Engineer: The target is a PqqD family protein from Sphingomonadaceae, possibly a single domain of it: MSELKLDSIVRRNPEMVSADMDGEMVMMSIEDSAYYGLNAVGSNLWEAMEEPVSVTALCDHVTRNFDIDLATCQSDVMELLTDLRERNLVQLAG

The starting binder is a nanobody, numbered sequentially along its chain like the target: QVQLQESGGGLVQAGGSLRLSCAASGSLSGIKLMGWYRQAPGKEREQVAGITRSGSPLYADSVKGRFTISRDNDTVYLQMNSLKPEDTAVYYCAALEPDGSVFVLEPAYWGQGTQVTVSS

Predicted starting complex, target first:
Amino acid sequence: MSELKLDSIVRRNPEMVSADMDGEMVMMSIEDSAYYGLNAVGSNLWEAMEEPVSVTALCDHVTRNFDIDLATCQSDVMELLTDLRERNLVQLAG
Amino acid sequence: QVQLQESGGGLVQAGGSLRLSCAASGSLSGIKLMGWYRQAPGKEREQVAGITRSGSPLYADSVKGRFTISRDNDTVYLQMNSLKPEDTAVYYCAALEPDGSVFVLEPAYWGQGTQVTVSS
Repeated sequence: MSELKLDSIVRRNPEMVSADMDGEMVMMSIEDSAYYGLNAVGSNLWEAMEEPVSVTALCDHVTRNFDIDLATCQSDVMELLTDLRERNLVQLAG
Repeated sequence: QVQLQESGGGLVQAGGSLRLSCAASGSLSGIKLMGWYRQAPGKEREQVAGITRSGSPLYADSVKGRFTISRDNDTVYLQMNSLKPEDTAVYYCAALEPDGSVFVLEPAYWGQGTQVTVSS
């Protein structure tokens, strides 16, 4: 699995079954036999990844919608995206 | 502590319907999702349907269009229509919480199960 970089382009897996819970996303994975639930920030990212988007653009989006400094945002977003990729919820695009 | 009690299972002929209920008691504050699972003889327990606190449903492909999950306060229902012999299983209600990971939800509480048998 190639490492994510700030200029990487990502997209959510369109095959995932998901539902909204008061602005938080819940997803069912039959393959993993698991449910996943994203908090407000993760859910915001999930929606922003409906179409291919750069990690940089995702971080800028988060800093505009949440009170978080850019360095912390980049670290947290990169960590979350790495976890989501390991579970096939997010894919490199392009 | 959450306690879950299923009811509504039984014997039904193929093409028939059953409605399962799951009464939940105790503190639900940490529960993100309520779900139905099933386990057929010799098989692993599998997801059937889940419902969020806001009432949004999720379905496994094998039951989509035939089963409907719903909730009324602390009770979760599974309406099962057009039942097939392959739906024969013990059905379990589960309450799911984050597992310590940022986003993985795991069953933290299970009911005792209710048998559904679909005869041809």

Where does it sit?

Analyst: It covers target strands carrying V26, M28 and Y35, and reaches a helix carrying L84 and R87. The binder's CDR2 lies over the stretch from V17 to M21, while CDR3 runs alongside Y35 to G37. The structures here are modeled, so every effect on binding is a prediction and not a measurement.

Engineer: What does G50N do in the binder's CDR2?

Analyst: The variant ranks far worse. In the parent sequence, the backbone of G50 hydrogen-bonds to target Y35. With asparagine, the binder has no reliable placement, perhaps because a polar side chain fits poorly so close to that ring.

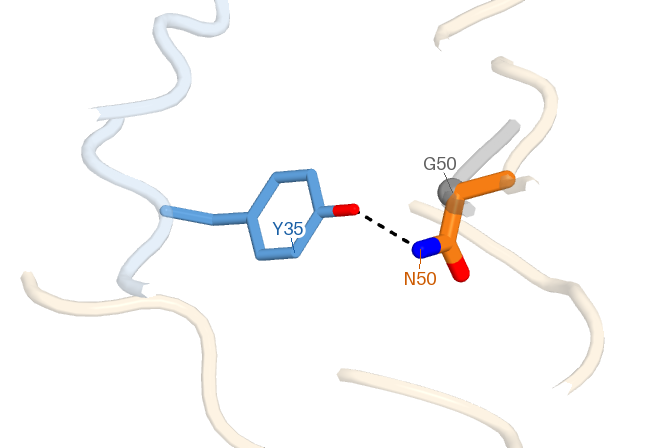
G50N beside target Y35, with the old side chain in gray, the new one in orange and target residues in blue. Throughout, dashed lines are the polar contacts of just the one model drawn; the text goes by what most predictions agree on, which may be fewer bonds.

Engineer: And L33D, in CDR1?

Analyst: Predicted affinity is much lower. L33 rests against target Y35, whereas the aspartate variant has no dependable pose. Burying a charge against an aromatic surface is probably costly.

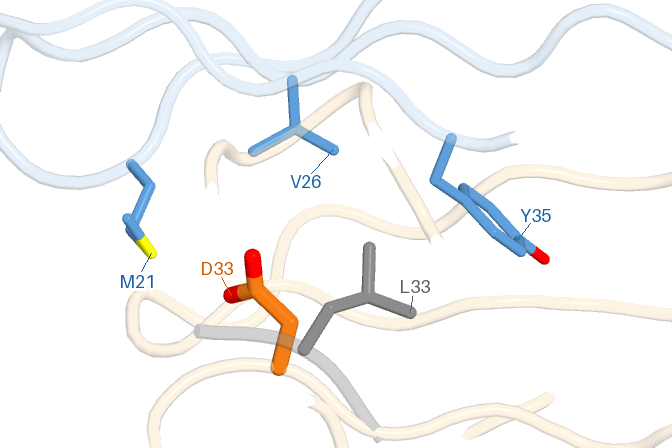
L33D laid onto the earlier design's pose, near target M21, V26 and Y35.

Engineer: What about R53S, L58A and F103Y together?

Analyst: This is expected to be a much weaker binder. R53 in CDR2 has no consistent contact, but nearby L58 covers target V17, S18, A19, V26 and Y35, and F103 in CDR3 fits among Y36, L38 and the helix. Alanine removes hydrophobic surface and tyrosine adds a hydroxyl, but the pose becomes uncertain and no single substitution can be blamed.

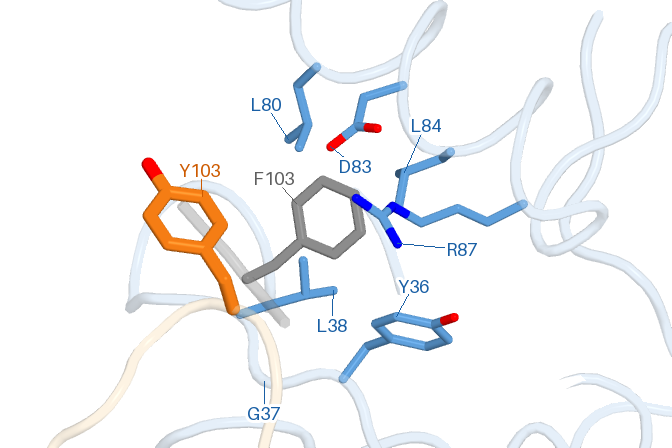
F103Y among target Y36, L38, L80, D83, L84 and R87.

Engineer: How does V104P fare in CDR3?

Analyst: It ranks far worse. V104 leans on target Y36, between residues whose backbones hydrogen-bond to G37 and Y35. Proline may distort that strand-like pairing, though no trustworthy pose remains to show it.

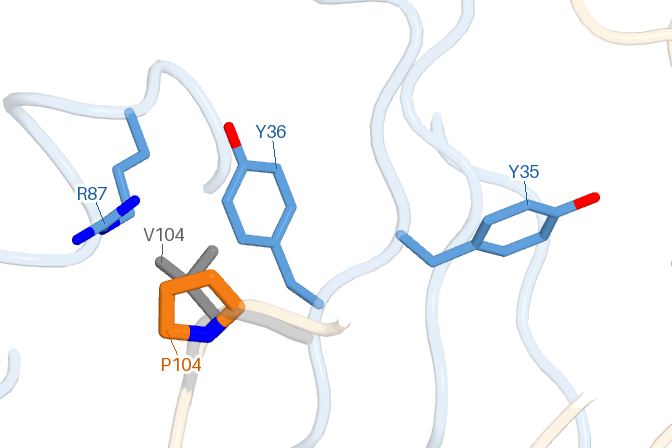
V104P near target Y35, Y36 and R87.

Engineer: Suppose S54D in CDR2 is combined with F103V and L105Y in CDR3.

Analyst: Predicted affinity is lower, and the binder's placement is unresolved. S54 grazes target D20, M21 and D22, where another acid could be repelled. Valine shortens the reach toward the helix, and tyrosine adds bulk where L105 meets Y35. Any of these could contribute.

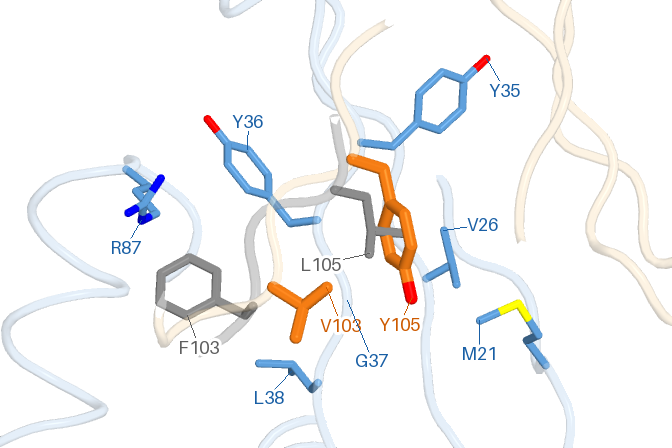
F103V and L105Y near target V26, Y35, Y36, G37 and R87.

Engineer: What happens with P98W, also in CDR3?

Analyst: The variant ranks better and becomes the parent sequence. Proline has no lasting contact, while tryptophan reaches target M21, E24, G37 and L38. Binder L105 also picks up M21, although S56 loses its hydrogen bond to the D20 backbone. The broad ring appears to cover surface that was going unused.

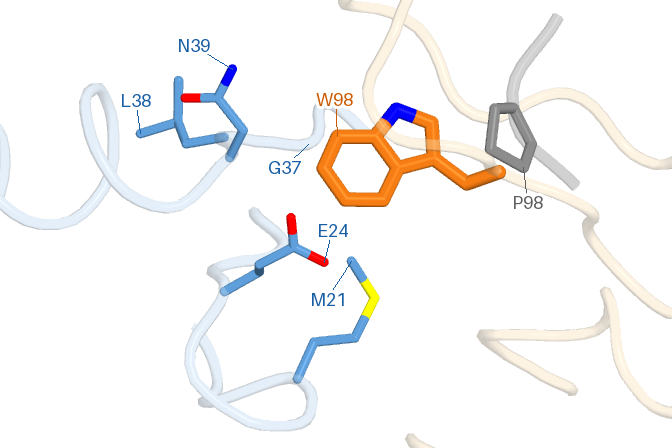
P98W near target M21, E24, G37 and L38, with the old binder laid onto the new pose.

Engineer: Then S56V, in CDR2?

Analyst: That is expected to be a weaker binder. Serine now only skims target A19 and D20, and valine makes firmer contact with A19. Elsewhere, binder G50 regains its bond to Y35 and L105 reaches V26, but L58 loses M28, W98 loses E24 and F103 loses L38. Those losses may outweigh the gains.

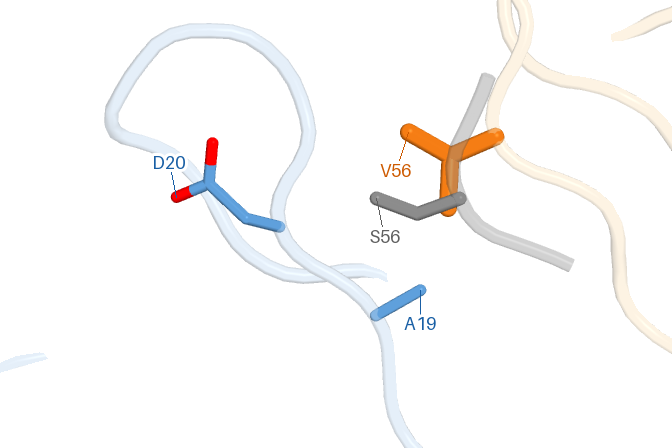
S56V beside target A19 and D20.

Engineer: What does L58Y give?

Analyst: A far worse rank. Leucine nestles among target V17, S18, A19, V26, M28 and Y35, and the tyrosine variant has no convincing pose. A longer, rigid ring with a hydroxyl may not fit this mostly nonpolar patch.

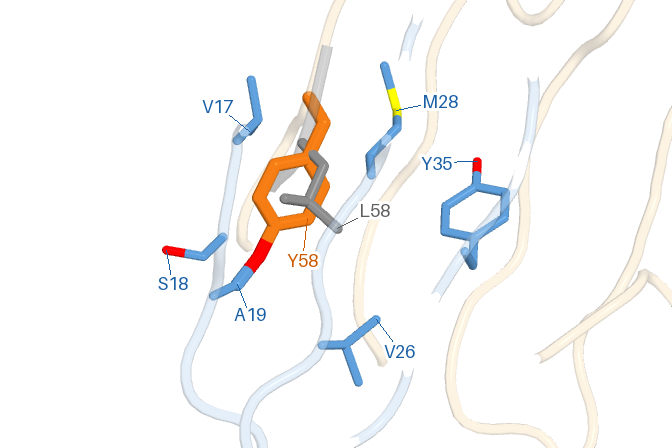
L58Y among target V17, S18, A19, V26, M28 and Y35.

Engineer: And S56N with L58A and, in CDR3, L96W?

Analyst: Predicted affinity is much lower, with no settled placement. S56 is peripheral, L58 covers its broad patch, and L96 touches target Y35. Losing the leucine at 58 is a plausible cause, but tryptophan could also crowd Y35, and the effect of asparagine cannot be separated.

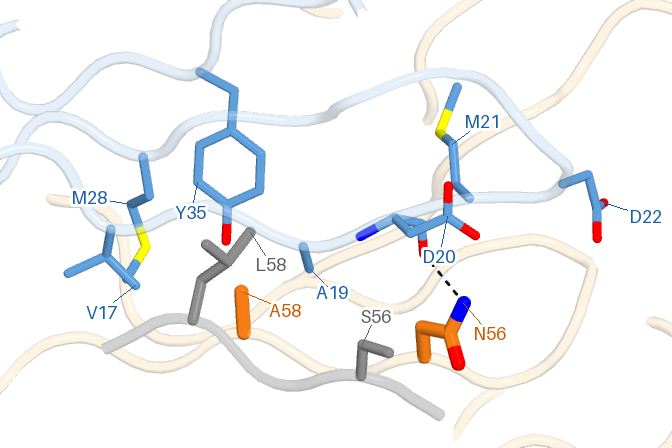
L58A and S56N near target V17, A19, D20, M28 and Y35.

Engineer: How about Y59Q, in CDR2?

Analyst: It ranks about the same, so the parent sequence stays. Both side chains only brush target V17 and M28. Binder A60 gains I30 while L58 loses Y35, which looks like an even trade.

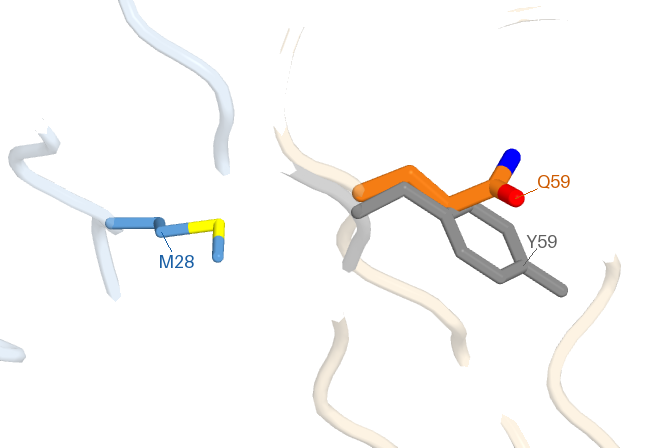
Y59Q near target M28.

Engineer: What about S54A?

Analyst: Predicted affinity is essentially unchanged, and the substitution is not kept. Serine lightly touches target D20 and D22, and alanine just D22. Binder L58 also slips off M28. The hydroxyl seems to contribute little in this setting.

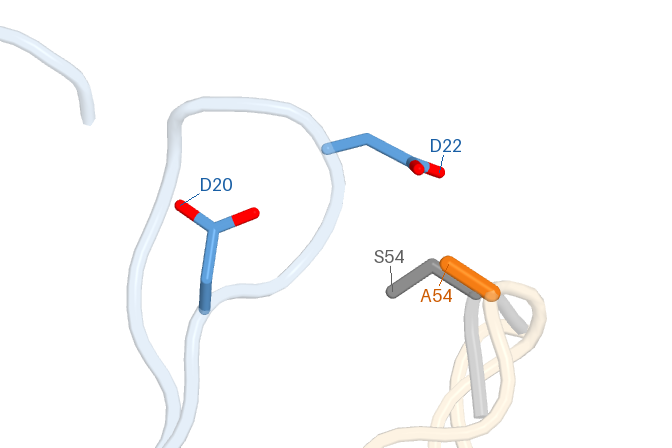
S54A near target D20 and D22.

Engineer: What if L33I, G50N and L58F come together?

Analyst: The variant ranks far worse and has no reliable pose. In the parent sequence, L33 contacts target V26 and Y35, G50 lies near M28 and Y35, and L58 touches all of them. G50N is already very unfavorable alone in the starting design, so this says little about isoleucine or phenylalanine.

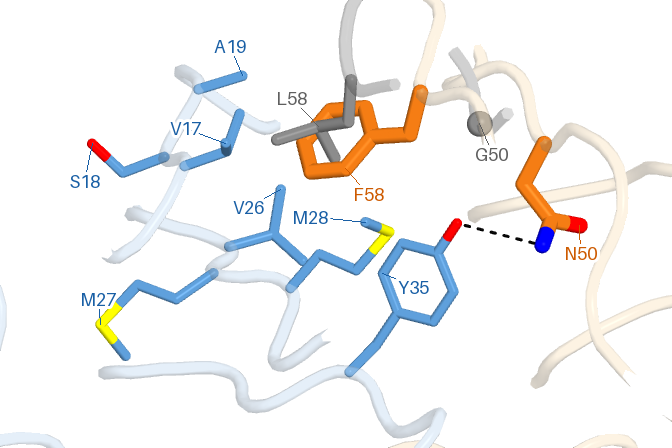
L58F and G50N near target V17, A19, V26, M28 and Y35.

Engineer: And T52G, in CDR2?

Analyst: A weaker binder is expected. Threonine sits against target M21, which glycine hardly reaches. Binder L33 and L58 pick up M21, but K32 loses it, and W98 loses both M21 and E24. A side chain at 52 may help position the methionine.

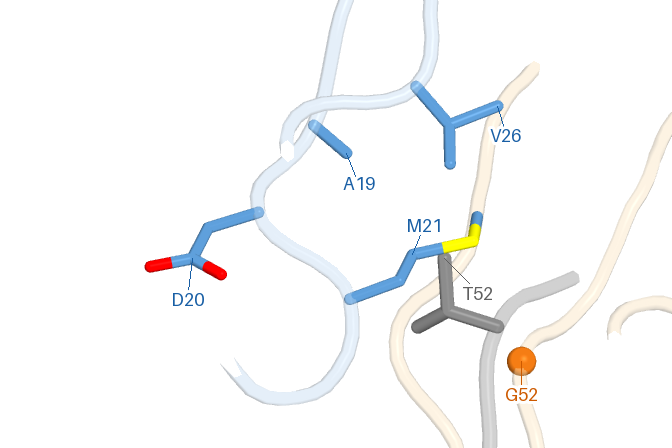
T52G near target A19, D20, M21 and V26.

Engineer: What does F103I do?

Analyst: Predicted affinity is higher, and this becomes the parent sequence. Isoleucine keeps target Y36, R87 and the backbone hydrogen bond with G37, but gives up L38 and L84. Binder S56 recovers its bond to D20 and L105 gains V26, while some M21 and M28 contacts disappear. The contacts do not clearly explain the gain, though a beta-branched residue may suit the extended backbone.

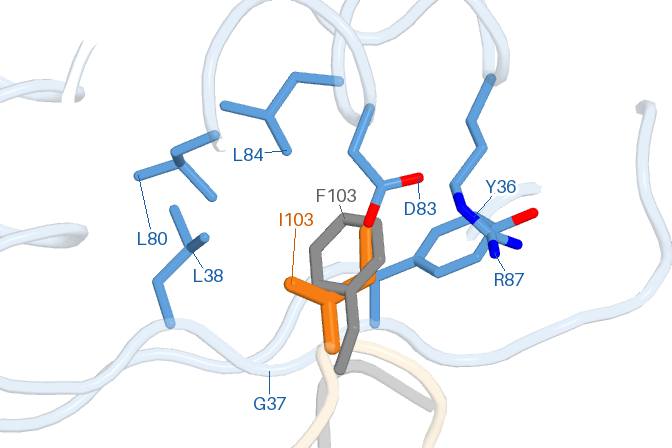
F103I among target Y36, G37, L38, L84 and R87.

Engineer: How does L105S compare?

Analyst: It ranks far worse. Leucine lies against target V26, Y35 and Y36 and pairs its backbone with Y35. Serine could in principle make the same backbone bond, yet the pose is no longer dependable, suggesting that the hydrophobic side chain matters.

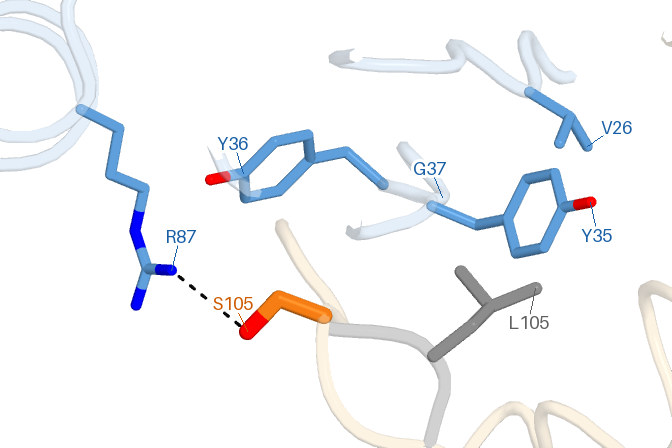
L105S near target V26, Y35, Y36 and G37.

Engineer: And T52S?

Analyst: This is expected to be a much weaker binder. Serine retains target M21 and adds a hydrogen bond to D22. Binder L33 and L58 gain M21, and L58 gains M28, but both lose V26, and S56 loses its bond to D20. That rearrangement may be costly, though it hardly explains so large a drop.

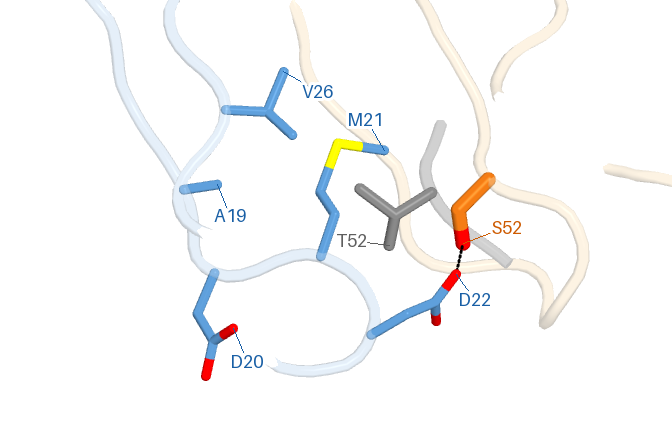
T52S near target D20, M21, D22 and V26.

Engineer: What about T52S together with G100P and L105I in CDR3?

Analyst: The combination ranks better, and all of it passes into the parent sequence. S52 still meets target M21, and proline, like glycine, only grazes N39. I105 keeps the leucine's contacts and adds G37. Binder K32 forms a salt bridge with E24 and L58 gains M21 and M28, while L33 loses V26, W98 loses M21 and S56 loses its bond to D20. Proline may stiffen the loop and isoleucine may favor strand pairing, but neither is isolated. Since T52S alone ranks far worse, its effect apparently depends on context or is outweighed here.

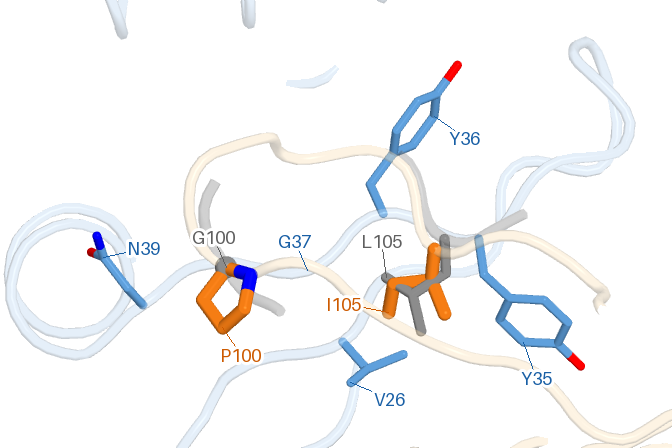
L105I and G100P near target V26, Y35, Y36, G37 and N39.

Engineer: How do L58I, P100Q and I103L fare together?

Analyst: Predicted affinity is lower. I58 keeps most of the leucine's patch but loses target Y35, and Q100 lacks even the light touch on N39. L103 retains R87 and the G37 backbone bond, trading Y36 for D83 and L84. Less contact with the tyrosines may be responsible, although the substitutions cannot be disentangled.

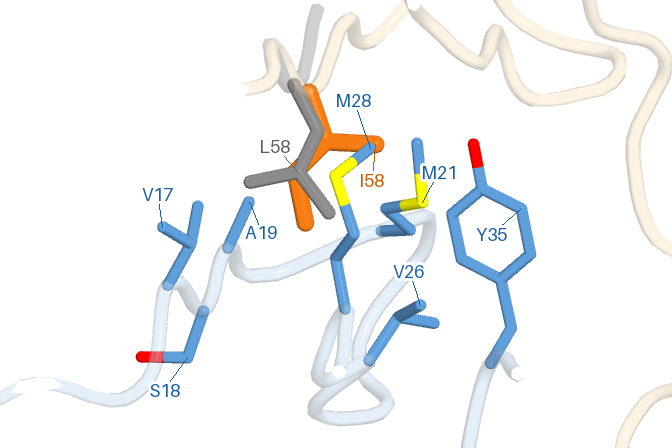
L58I among target V17, A19, M21, V26, M28 and Y35.

Engineer: And L33F, G50V and W98L?

Analyst: That variant ranks worse. F33 keeps target M21 but exchanges Y35 for V26, and V50 presses on M21 and Y35, which glycine only approaches. L98 loses L38 and scarcely reaches E24 or G37. Binder S52 and R53 gain hydrogen bonds to D22, while L58 loses A19. The smaller residue at 98 is one possible cause. The pose survives valine at 50, so size alone may not explain G50N.

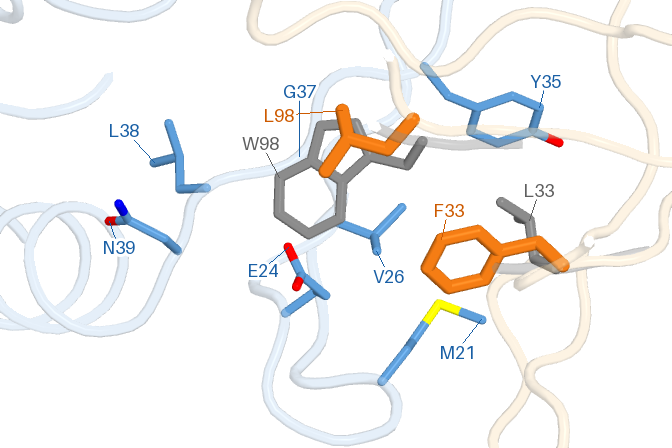
L33F and W98L near target M21, E24, V26, Y35, G37 and L38.

Engineer: Which design comes out best overall?

Analyst: The one carrying T52S, P98W, G100P, F103I and L105I. It ranks far better than the start, and its predicted interface is confident.

Its sequence is: QVQLQESGGGLVQAGGSLRLSCAASGSLSGIKLMGWYRQAPGKEREQVAGISRSGSPLYADSVKGRFTISRDNDTVYLQMNSLKPEDTAVYYCAALEWDPSVIVIEPAYWGQGTQVTVSS

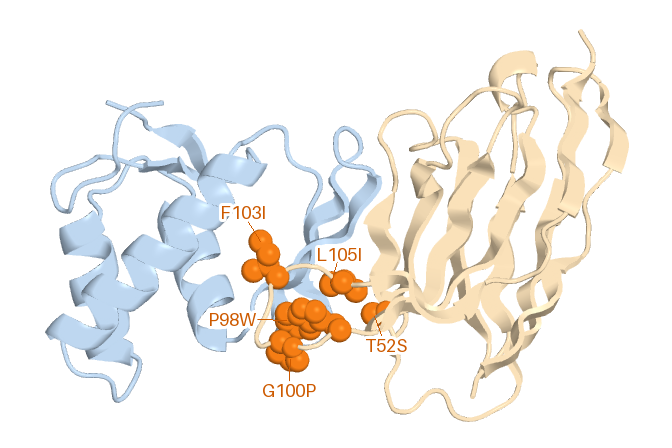
The whole final complex, with the target in pale blue, the binder in pale orange and side chains that differ from the start as orange spheres.

Engineer: So what does this target want from a binder?

Analyst: The predictions favor hydrophobic cover around target Y35, from binder L33, L58, L96 and I105, with L58 also spanning V17 to A19, M21, V26 and M28. They favor an extended CDR3 in which I103 and I105 hydrogen-bond backbone to backbone with G37 and Y35, and V104 rests on Y36. A large aromatic at 98 does well over E24, G37 and L38, while 103 does better as isoleucine than as phenylalanine.

Around that core, the best model has framework Q47 bonding to the backbones of target S29 and A34, K32 pairing with E24, and S54 bonding to D22, though 54 and 59 each tolerate a substitution. The predictions disfavor aspartate at 33, asparagine at 50, valine at 56, tyrosine at 58, proline at 104 and serine at 105. They also warn against shrinking 52 on its own, even when that adds a hydrogen bond.